# Designing a nanobody against a DUF2187 domain-containing protein from Lacticaseibacillus

How can one small binding surface satisfy greasy, aromatic and charged groups that sit side by side? That is the problem this target site poses. Oily side chains (Ile23, Ile38, Leu39, Met66) lie close to histidines (His41, His42), acids (Asp21, Glu40, Asp44) and a base (Arg46). A binder has to bury the first kind without leaving the charges unanswered.

Target sequence: MDAITRDAIVACAANGNMEHDFIGQVVKVYENSALVQILEHHADDRMNARELLHQVVISLRQMTVMTPGRPAEEEAAEALESVG

The binder is a nanobody, whose second and third binding loops, CDR2 and CDR3, do most of the work. Its residues are numbered sequentially along the chain, not by an antibody scheme.

Starting binder sequence: DVQLVESGGGLVQPGGSLRLSCAASGRTISSDTVGWFRQAPGKEREFVVAIDWEGETYDAVSLEGRFTISRDNAKNTVYLQINSLRPEDTAVYYCASARRLYGIGVFLPSGYDYWGQGTLVTVSS

A model of the two together, with the target as the first chain:
């Protein structure tokens, strides 16, 4: 299983904001969720996606990495620098 | 033998329109999801649009609604209408089908069982 990191392409399960599964790209990772840019979706979600400005917060448990993003070590290094 | 045959490709001017056809033989595609993918030189094959057996469609946000898919089950054929053509739309366009494909697999080349040989669309610069 690949880590969910920034820039990863993810398959996302349907949720309260998107009625069908969709493909997105991770923009920012939180403790239990991520902000995802919507890339490809079912047509019934066209208006839902537009109302969300094509970005949605989704639980990490509801996504699967399709294409790896930034290495986990790089994400950790950036977090340490920002705490400084 | 199952075949998908794309047709309708060619050279078009920017801003023009083109209609591609995907005619199937050897199986009835009325229970299939049919998708269109494209591959530009030096790039990976990318999802364009799909239509399932219930007539519901699947979109790529980056294409801004310029690509419209439809199906005619009586002719065992699927169509792709491309409007407002841009030079970046230059690619080989492939149709693909799979029986009752749904969900995330619709967006993935690996979800499809049958593939056409492709038709070239060139948008002049």
């Amino acid at each position: 299983m690949d880590a969910i990191t920034r820039d990863a392409i993810v398959a996302c399960a349907a949720n309260g904001n998107m009625e069908h599964d969709f493909i997105g790209q991770v923009v920012k990772v939180y403790e239990n969720s991520a902000l995802v840019q919507i890339l490809e979706h079912h047509a019934d979600d066209r208006m839902n996606a537009r109302e969300l400005l094509h970005q949605v917060v989704i639980s990490l448990r509801q996504m699967t990495v399709m294409t790896p993003g930034r290495p986990a070590e790089e994400e950790a290094a950036e977090a340490l620098e920002s705490v400084g | 033998d199952v075949q998908l045959v794309e047709s309708g490709g060619g050279l078009v001017q920017p801003g023009g329109s083109l209609r591609l056809s995907c005619a199937a033989s050897g199986r009835t595609i009325s229970s299939d999801t049919v998708g269109w993918f494209r591959q530009a030189p030096g790039k990976e094959r990318e999802f364009v649009v799909a239509i399932d057996w219930e007539g519901e469609t699947y979109d790529a946000v980056s294409l801004e609604g310029r690509f419209t898919i439809s199906r005619d089950n009586a002719k065992n054929t699927v169509y792709l209408q491309i409007n407002s053509l841009r030079p970046e739309d230059t690619a080989v366009y492939y149709c693909a089908s799979a029986r009752r494909l749904y969900g995330i697999g619709v967006f993935l080349p690996s979800g499809y069982d049958y593939w056409g040989q492709g038709t070239l669309v060139t948008v002049s610069s």

Everything said here about structure and binding is computed; none of it is measured. Each step changes the best design so far, called the parent.

## 1. T57Y with F107H

Problem: Thr57 sits in CDR2 and Phe107 in CDR3. Can the binder take a large aromatic Tyr at 57 and a polar His ring at 107?

Solution: Computed binding goes down sharply, and the parent stays. In the parent, the backbone of Thr57 hydrogen-bonds with the backbone of target Ala43, while Phe107 packs against target Ile23, Glu40 and His41. The model does not place the variant reliably, so its new contacts cannot be read. Histidine is more polar than Phe, which may suit Ile23 less well, but the two changes are not separated.

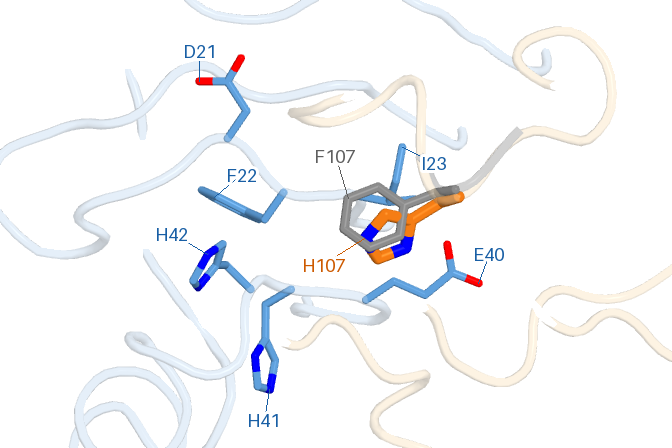
F107H laid onto the earlier design's pose, with the old side chain gray, the new one orange and target residues including Ile23, Glu40 and His41 blue. Only one of the repeated predictions is pictured each time, with dashes for its possible hydrogen bonds; only those that persist from model to model count as bonds in the text.

## 2. D59N with F107Y

Problem: D59N removes a negative charge from CDR2 but keeps nearly the same size. F107Y keeps the CDR3 ring and adds a hydroxyl. Are such small changes tolerated together?

Solution: No; computed binding falls a long way and the parent is kept. Asp59 makes a salt bridge with target Arg46, packs on His41 and shares a backbone-to-backbone hydrogen bond with it. Asn carries no charge, so it cannot keep that salt bridge, a likely part of the loss. How much F107Y adds is unknown, since the variant's pose is uncertain.

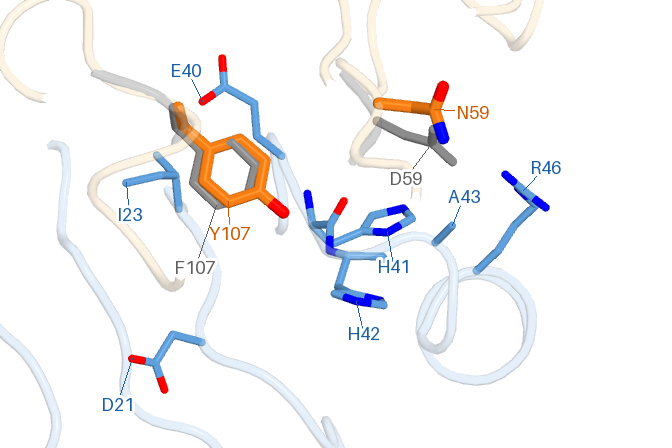
F107Y and D59N laid onto the earlier design's pose, near target Ile23, Glu40, His41 and Arg46.

## 3. D59Y with I104V

Problem: What if the acid at 59 becomes a bulky aromatic, while Ile104 in CDR3 is trimmed by one carbon to Val?

Solution: Computed binding goes down, though less drastically than in the first two steps, and the parent stands. Asp59 again gives up its charge pairing with target Arg46. Ile104 normally fills a greasy patch formed by target Ala11, Asp21, Phe22 and Ile23. The lost charge is a reasonable suspect, but this pair cannot prove it, and the variant's own contacts are not dependable.

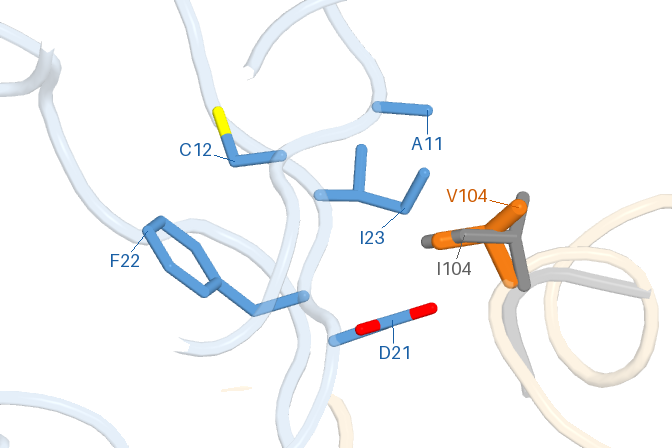
I104V beside target Ala11, Asp21, Phe22 and Ile23.

## 4. D59S

Problem: Here position 59 changes alone. Can a small, neutral Ser stand in for Asp?

Solution: It cannot, by this prediction: computed binding drops steeply, and Asp59 remains. The parent's Asp59 pairs with target Arg46 and lies against His41. Ser is shorter and uncharged, so the salt bridge has no replacement, which probably accounts for much of the drop. The model offers no trustworthy pose for Ser59.

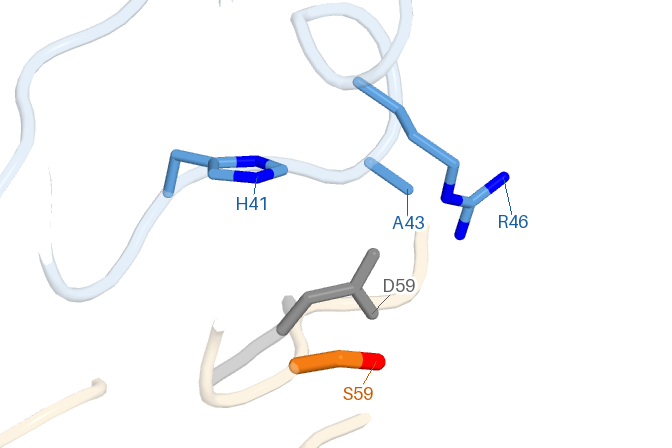
D59S laid onto the earlier design's pose, near target His41, Ala43 and Arg46.

## 5. I104L

Problem: Leu has the same number of carbons as Ile, but branches at a different point. Does position 104 notice?

Solution: It seems to. Computed binding goes down, and Ile104 is retained. Ile104 packs against target Ala11, Asp21, Phe22 and Ile23; where Leu would settle is unclear. Because greasiness and size barely change, the likeliest reason is shape, with Leu's different branching filling the patch less well.

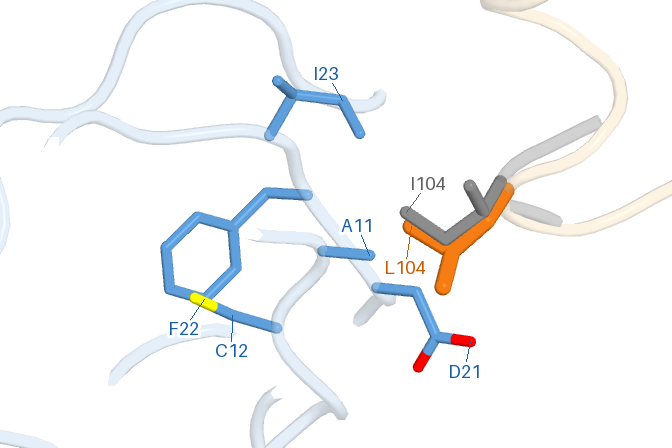
I104L beside target Ala11, Asp21, Phe22 and Ile23.

## 6. Y58D with I104L

Problem: The same Leu returns at 104, joined by a CDR2 change that swaps aromatic Tyr58 for a small acid. What does the pair do?

Solution: Computed binding goes down sharply, and neither change is carried forward. Tyr58 packs on target His42 in the parent, and Asp has no ring to offer there. I104L alone costs less in the previous step, so Y58D probably adds to the damage. The variant's placement is too uncertain to show how.

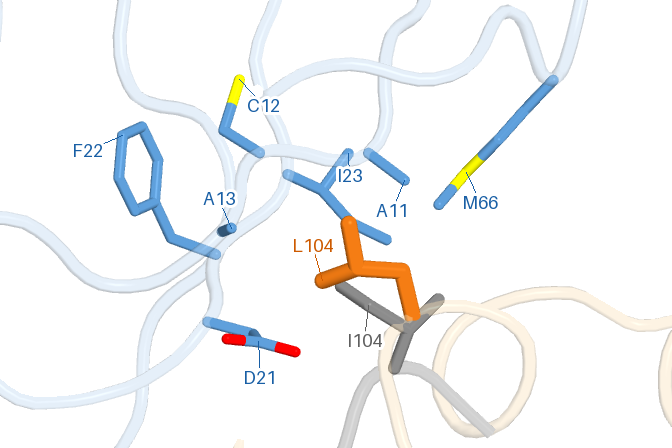
I104L beside target Ala11, Phe22, Ile23 and Met66.

## 7. V106P

Problem: Val106 lies in CDR3 but has no lasting contact with the target. Does a rigid Pro matter at a place that does not touch?

Solution: Computed binding goes up, and V106P joins the parent. Pro106 makes no steady contact either. The difference appears nearby, where the binder's Ile104 gains packing on target Met66. Proline restricts the backbone, so it may help hold the loop in a favorable shape; that is an inference, not something the contacts show.

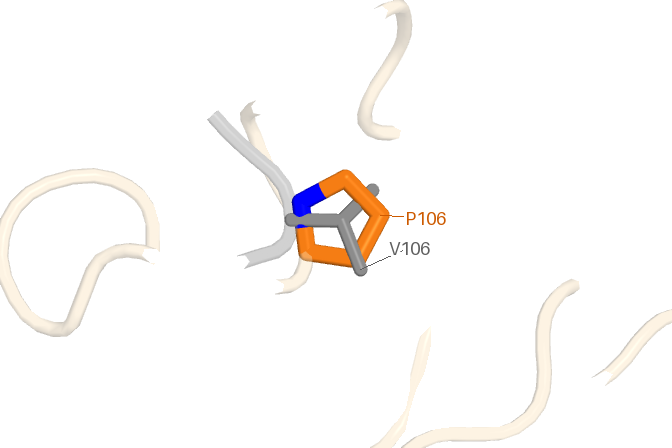
V106P in CDR3, with no target residue close enough to be drawn.

## 8. Y58S

Problem: With Pro106 in place, can Tyr58 shrink to a small, polar Ser?

Solution: Computed binding falls heavily, so Tyr58 stays. Its ring packs on target His42, and Ser is too small to cover the same surface. That lost bulk is the probable cause, although the model gives no firm position for the variant.

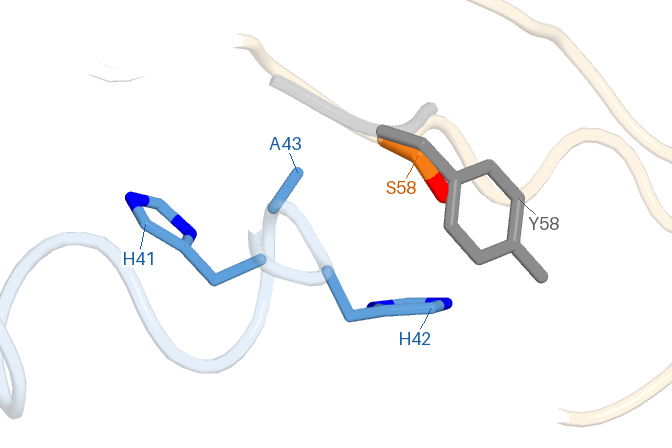
Y58S near target His41, His42 and Ala43.

## 9. Y58V

Problem: Val is greasy where Ser is polar. Is a greasy side chain without a ring enough at 58?

Solution: Apparently not: the predicted loss is again large, and the parent is unchanged. Tyr58 rests against target His42, and Val is both smaller and non-aromatic. Alongside the Ser result, this suggests that the broad ring matters here, not greasiness alone. No reliable new contacts are available.

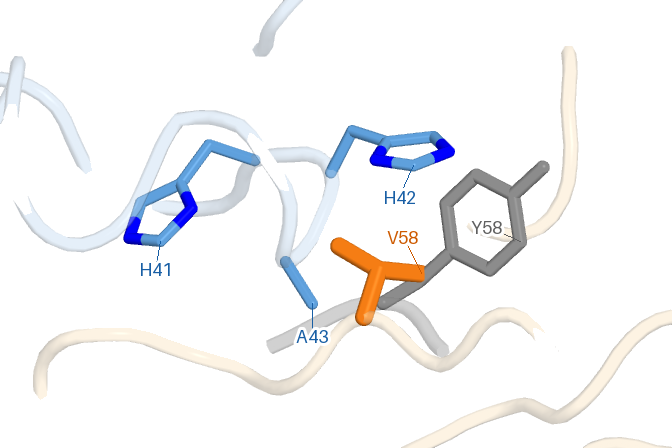
Y58V laid onto the earlier design's pose, near target His41, His42 and Ala43.

## 10. G103K with I104V

Problem: Gly103, in CDR3, has no side chain. Lys would add a long, positively charged one, while I104V trims its neighbor. Does this help near an acidic target residue?

Solution: Computed binding goes down sharply, and both changes are dropped. In the parent, Gly103 only grazes target Asp21, while Ile104 packs on Ala11, Asp21, Phe22, Ile23 and Met66. An opposite charge near Asp21 sounds attractive, yet Lys is far bulkier than Gly and may crowd the loop. The pair leaves the blame undivided, and the pose is unsettled.

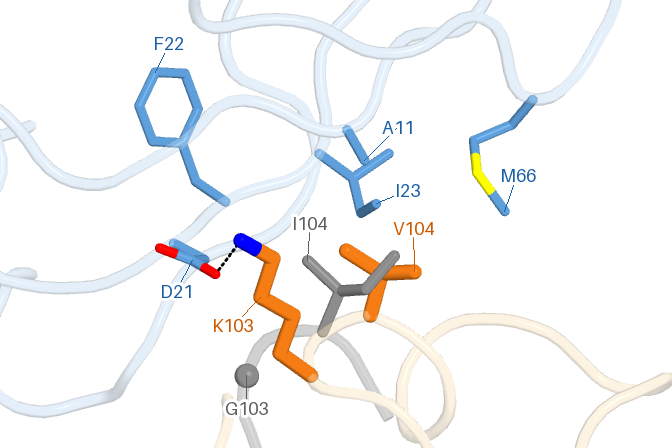
I104V and G103K near target Ala11, Asp21, Phe22, Ile23 and Met66.

## 11. T57F with F107I

Problem: One change adds an aromatic ring in CDR2; the other replaces the CDR3 ring with a branched, greasy chain. Can the ring move from one loop to the other?

Solution: Computed binding drops far below the parent, which is kept. Thr57 holds target Ala43 through a backbone-to-backbone hydrogen bond, and Phe107 packs on Ile23, Glu40 and His41. Ile stays greasy but loses the flat ring, a possible reason for the fall. T57F may contribute too, and the variant's contacts cannot be trusted.

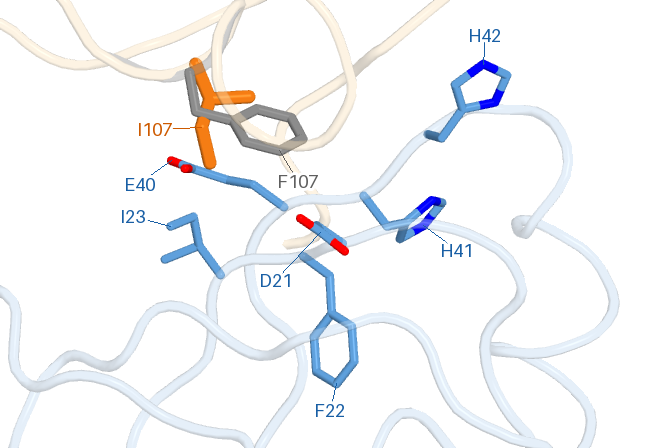
F107I laid onto the earlier design's pose, near target Ile23, Glu40 and His41.

## 12. F107P

Problem: Pro is accepted at 106. What about the very next position?

Solution: Computed binding goes down by a wide margin, and Phe107 remains. Unlike residue 106, Phe107 is in direct contact with the target, packing on Ile23, Glu40 and His41. Pro is smaller and has no aromatic ring, so much of that packing is probably lost. The model cannot confirm this with a dependable pose.

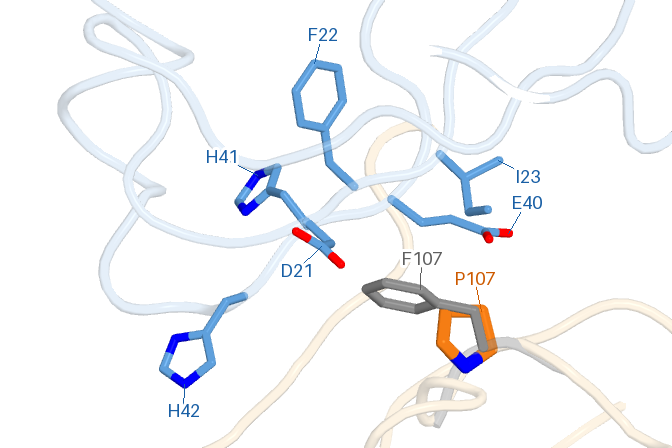
F107P laid onto the earlier design's pose, near target Ile23, Glu40 and His41.

## 13. D59P

Problem: Can the CDR2 acid give way to a rigid, uncharged Pro?

Solution: Computed binding collapses relative to the parent, and Asp59 is kept. That residue bridges to target Arg46, packs on His41 and bonds with it backbone to backbone. Pro has no charge for Arg46 and no backbone N-H to give to a hydrogen bond, so either lack may hurt. The predicted pose is too doubtful to choose between them.

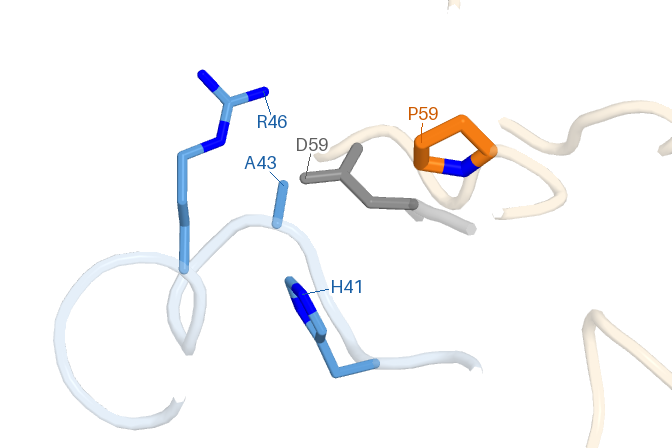
D59P near target His41, Ala43 and Arg46.

## 14. F107N

Problem: Asn is polar, uncharged and smaller than Phe. Does it suit a position that faces both greasy and polar target residues?

Solution: It does not in the model; computed binding goes down greatly and the parent holds. Phe107 packs on target Ile23 as well as Glu40 and His41. Asn brings neither the ring nor the greasy surface, which likely leaves Ile23 poorly covered. Its actual placement remains unclear.

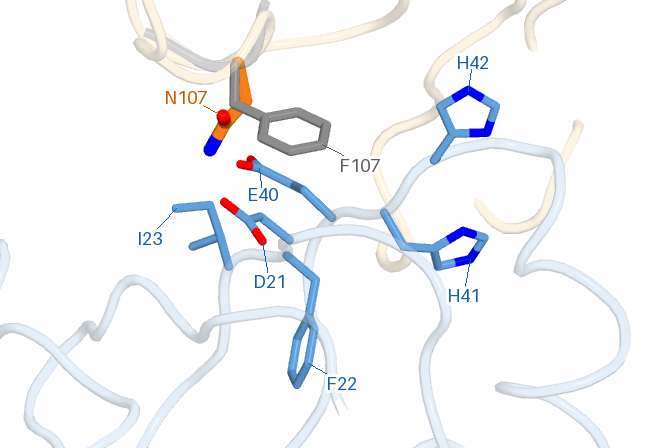
F107N laid onto the earlier design's pose, near target Ile23, Glu40 and His41.

## 15. E54K

Problem: Glu54 is a CDR2 residue without a steady target contact. What happens when its negative charge becomes positive?

Solution: Computed binding goes up, and E54K joins V106P in the parent. Lys54 makes no steady contact with the target either, so the contacts do not explain the gain.

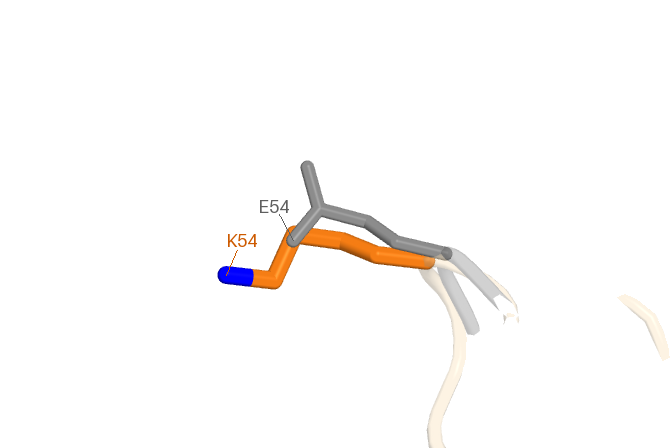
E54K in CDR2, with no target residue close enough to be drawn.

## 16. D59E with Y102S

Problem: D59E keeps the acid but lengthens it by one carbon. Y102S shrinks a CDR3 residue that has no steady target contact. Do they work together?

Solution: Computed binding goes up, and both changes are carried forward. Glu59 keeps the salt bridge to target Arg46, the packing on His41 and the backbone-to-backbone bond with it, and adds packing on Ala43. Its extra length may account for that added contact. Residue 102 touches nothing steadily before or after, while the binder's Ile104 loses its packing on Phe22. The gain belongs to the pair, not clearly to either change.

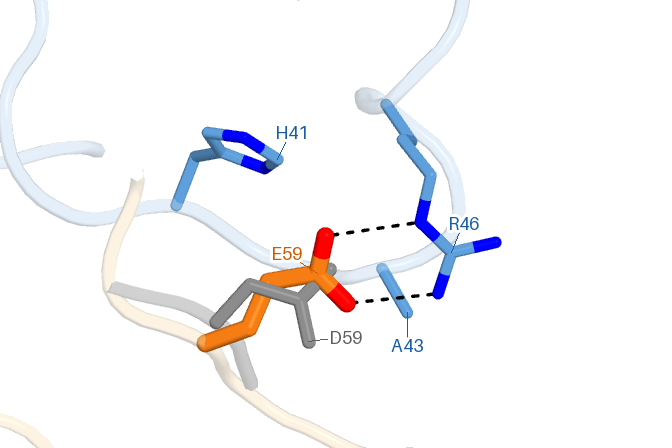
D59E near target His41, Ala43 and Arg46.

## 17. I104V

Problem: On this updated parent, is the slightly smaller Val acceptable at 104 by itself?

Solution: Computed binding stays about level, so the parent keeps Ile104. Ile104 packs here on target Ala11, Asp21 and Ile23, its earlier Met66 contact no longer present; Val104 touches the same three and Phe22. Both are greasy and branched alike near the backbone, which plausibly makes them interchangeable. This hints that G103K is the costlier half of step 10, though the parent there is different.

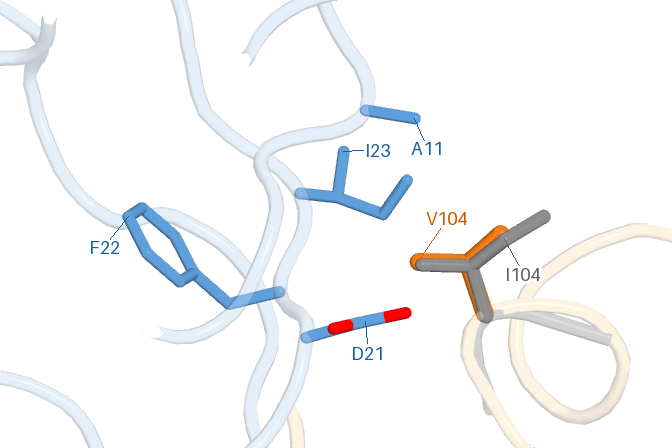
I104V beside target Ala11, Asp21, Phe22 and Ile23.

## 18. L108D

Problem: Leu108 is a greasy CDR3 residue. Can an acid take its place?

Solution: Computed binding goes down, and Leu108 stays. Both Leu108 and Asp108 lie against target Met66, so the contact survives in name. A charged group is a poor partner for Met's oily side chain, which may explain the loss. Elsewhere, the binder's Glu56 is no longer close to the like-charged target Asp44, but that relief does not rescue the variant.

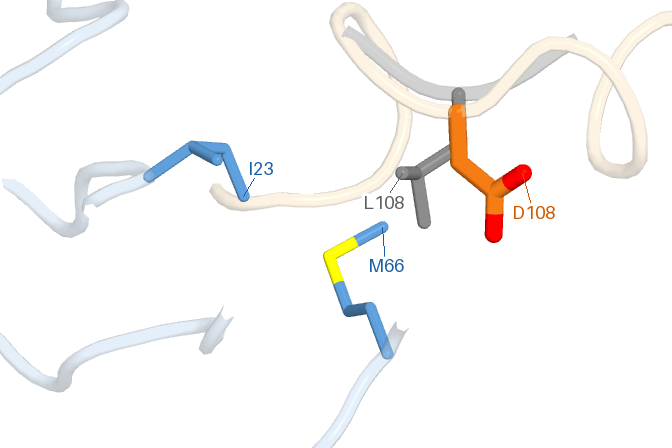
L108D near target Ile23 and Met66.

## 19. F107D

Problem: What does a negative charge do at 107, in place of the aromatic ring?

Solution: Computed binding goes down severely, and the change is rejected. Phe107 packs on target Ile23, Glu40 and His41. Asp removes the ring and puts a negative charge where acidic Glu40 is a neighbor, so repulsion may add to the lost packing. The variant's pose is not reliable enough to test that idea.

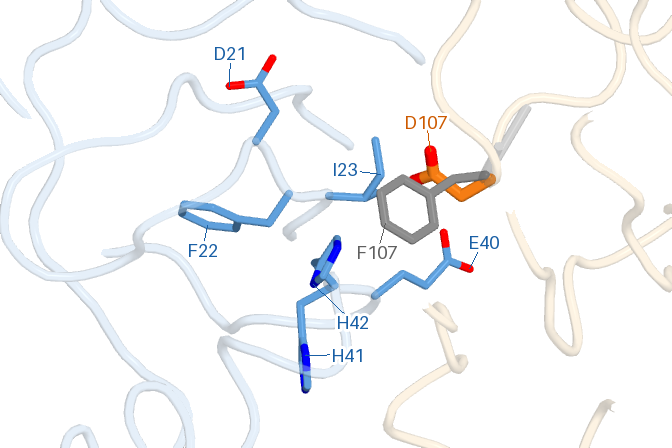
F107D laid onto the earlier design's pose, near target Ile23, Glu40 and His41.

## The resulting design

The best design is the parent from step 16, carrying E54K, D59E, Y102S and V106P. Its computed binding is far above the starting binder's, and its interface is predicted with confidence.

Final binder sequence: DVQLVESGGGLVQPGGSLRLSCAASGRTISSDTVGWFRQAPGKEREFVVAIDWKGETYEAVSLEGRFTISRDNAKNTVYLQINSLRPEDTAVYYCASARRLSGIGPFLPSGYDYWGQGTLVTVSS

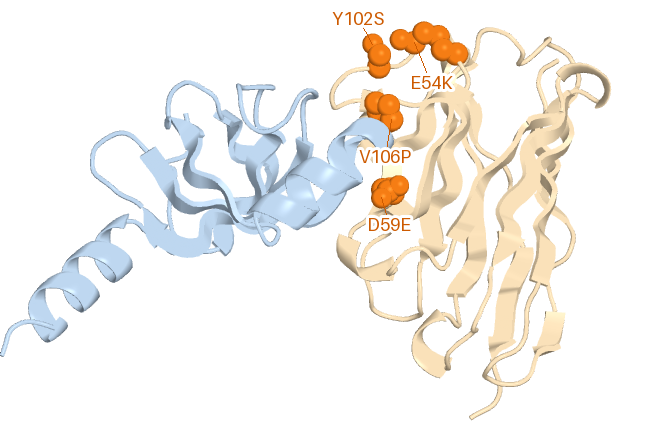
The whole final complex, with the target pale blue, the binder pale orange and the side chains that differ from the start shown as orange spheres.

## What this target wants from a binder

Which positions carry the interface? The predictions point first to 107, 59 and 58. At 107 they favor Phe, against target Ile23, Glu40 and His41. Pro, Asn and Asp each fail alone, while His, Tyr and Ile fail only in pairs, so their own costs are less certain.

At 59 they favor an acid that can reach target Arg46. Ser and Pro fail alone, and Asn and Tyr fail in company. Glu appears in a successful pair, so it is compatible, but not proven better than Asp. At 58 they favor Tyr against target His42; Ser and Val are both poor substitutes, and Asp fails alongside another change.

What suits the greasy patch around Ala11 and Ile23? Ile at 104, with Val about equal on the later parent and Leu worse on the original one. At 108, Leu is favored over Asp beside Met66. Thr57 is changed only in failing pairs, so its side-chain needs stay open. Phe47, Glu56 and Val61 also touch the target, but no step tests them.

Where is there room to improve? In this model, at positions without steady target contact: Pro106 and Lys54 each help alone, and Ser102 is accepted with Glu59. The predictions favor keeping the aromatic, acidic and greasy contacts in place, avoiding small or wrongly charged replacements there, and exploring the residues around them.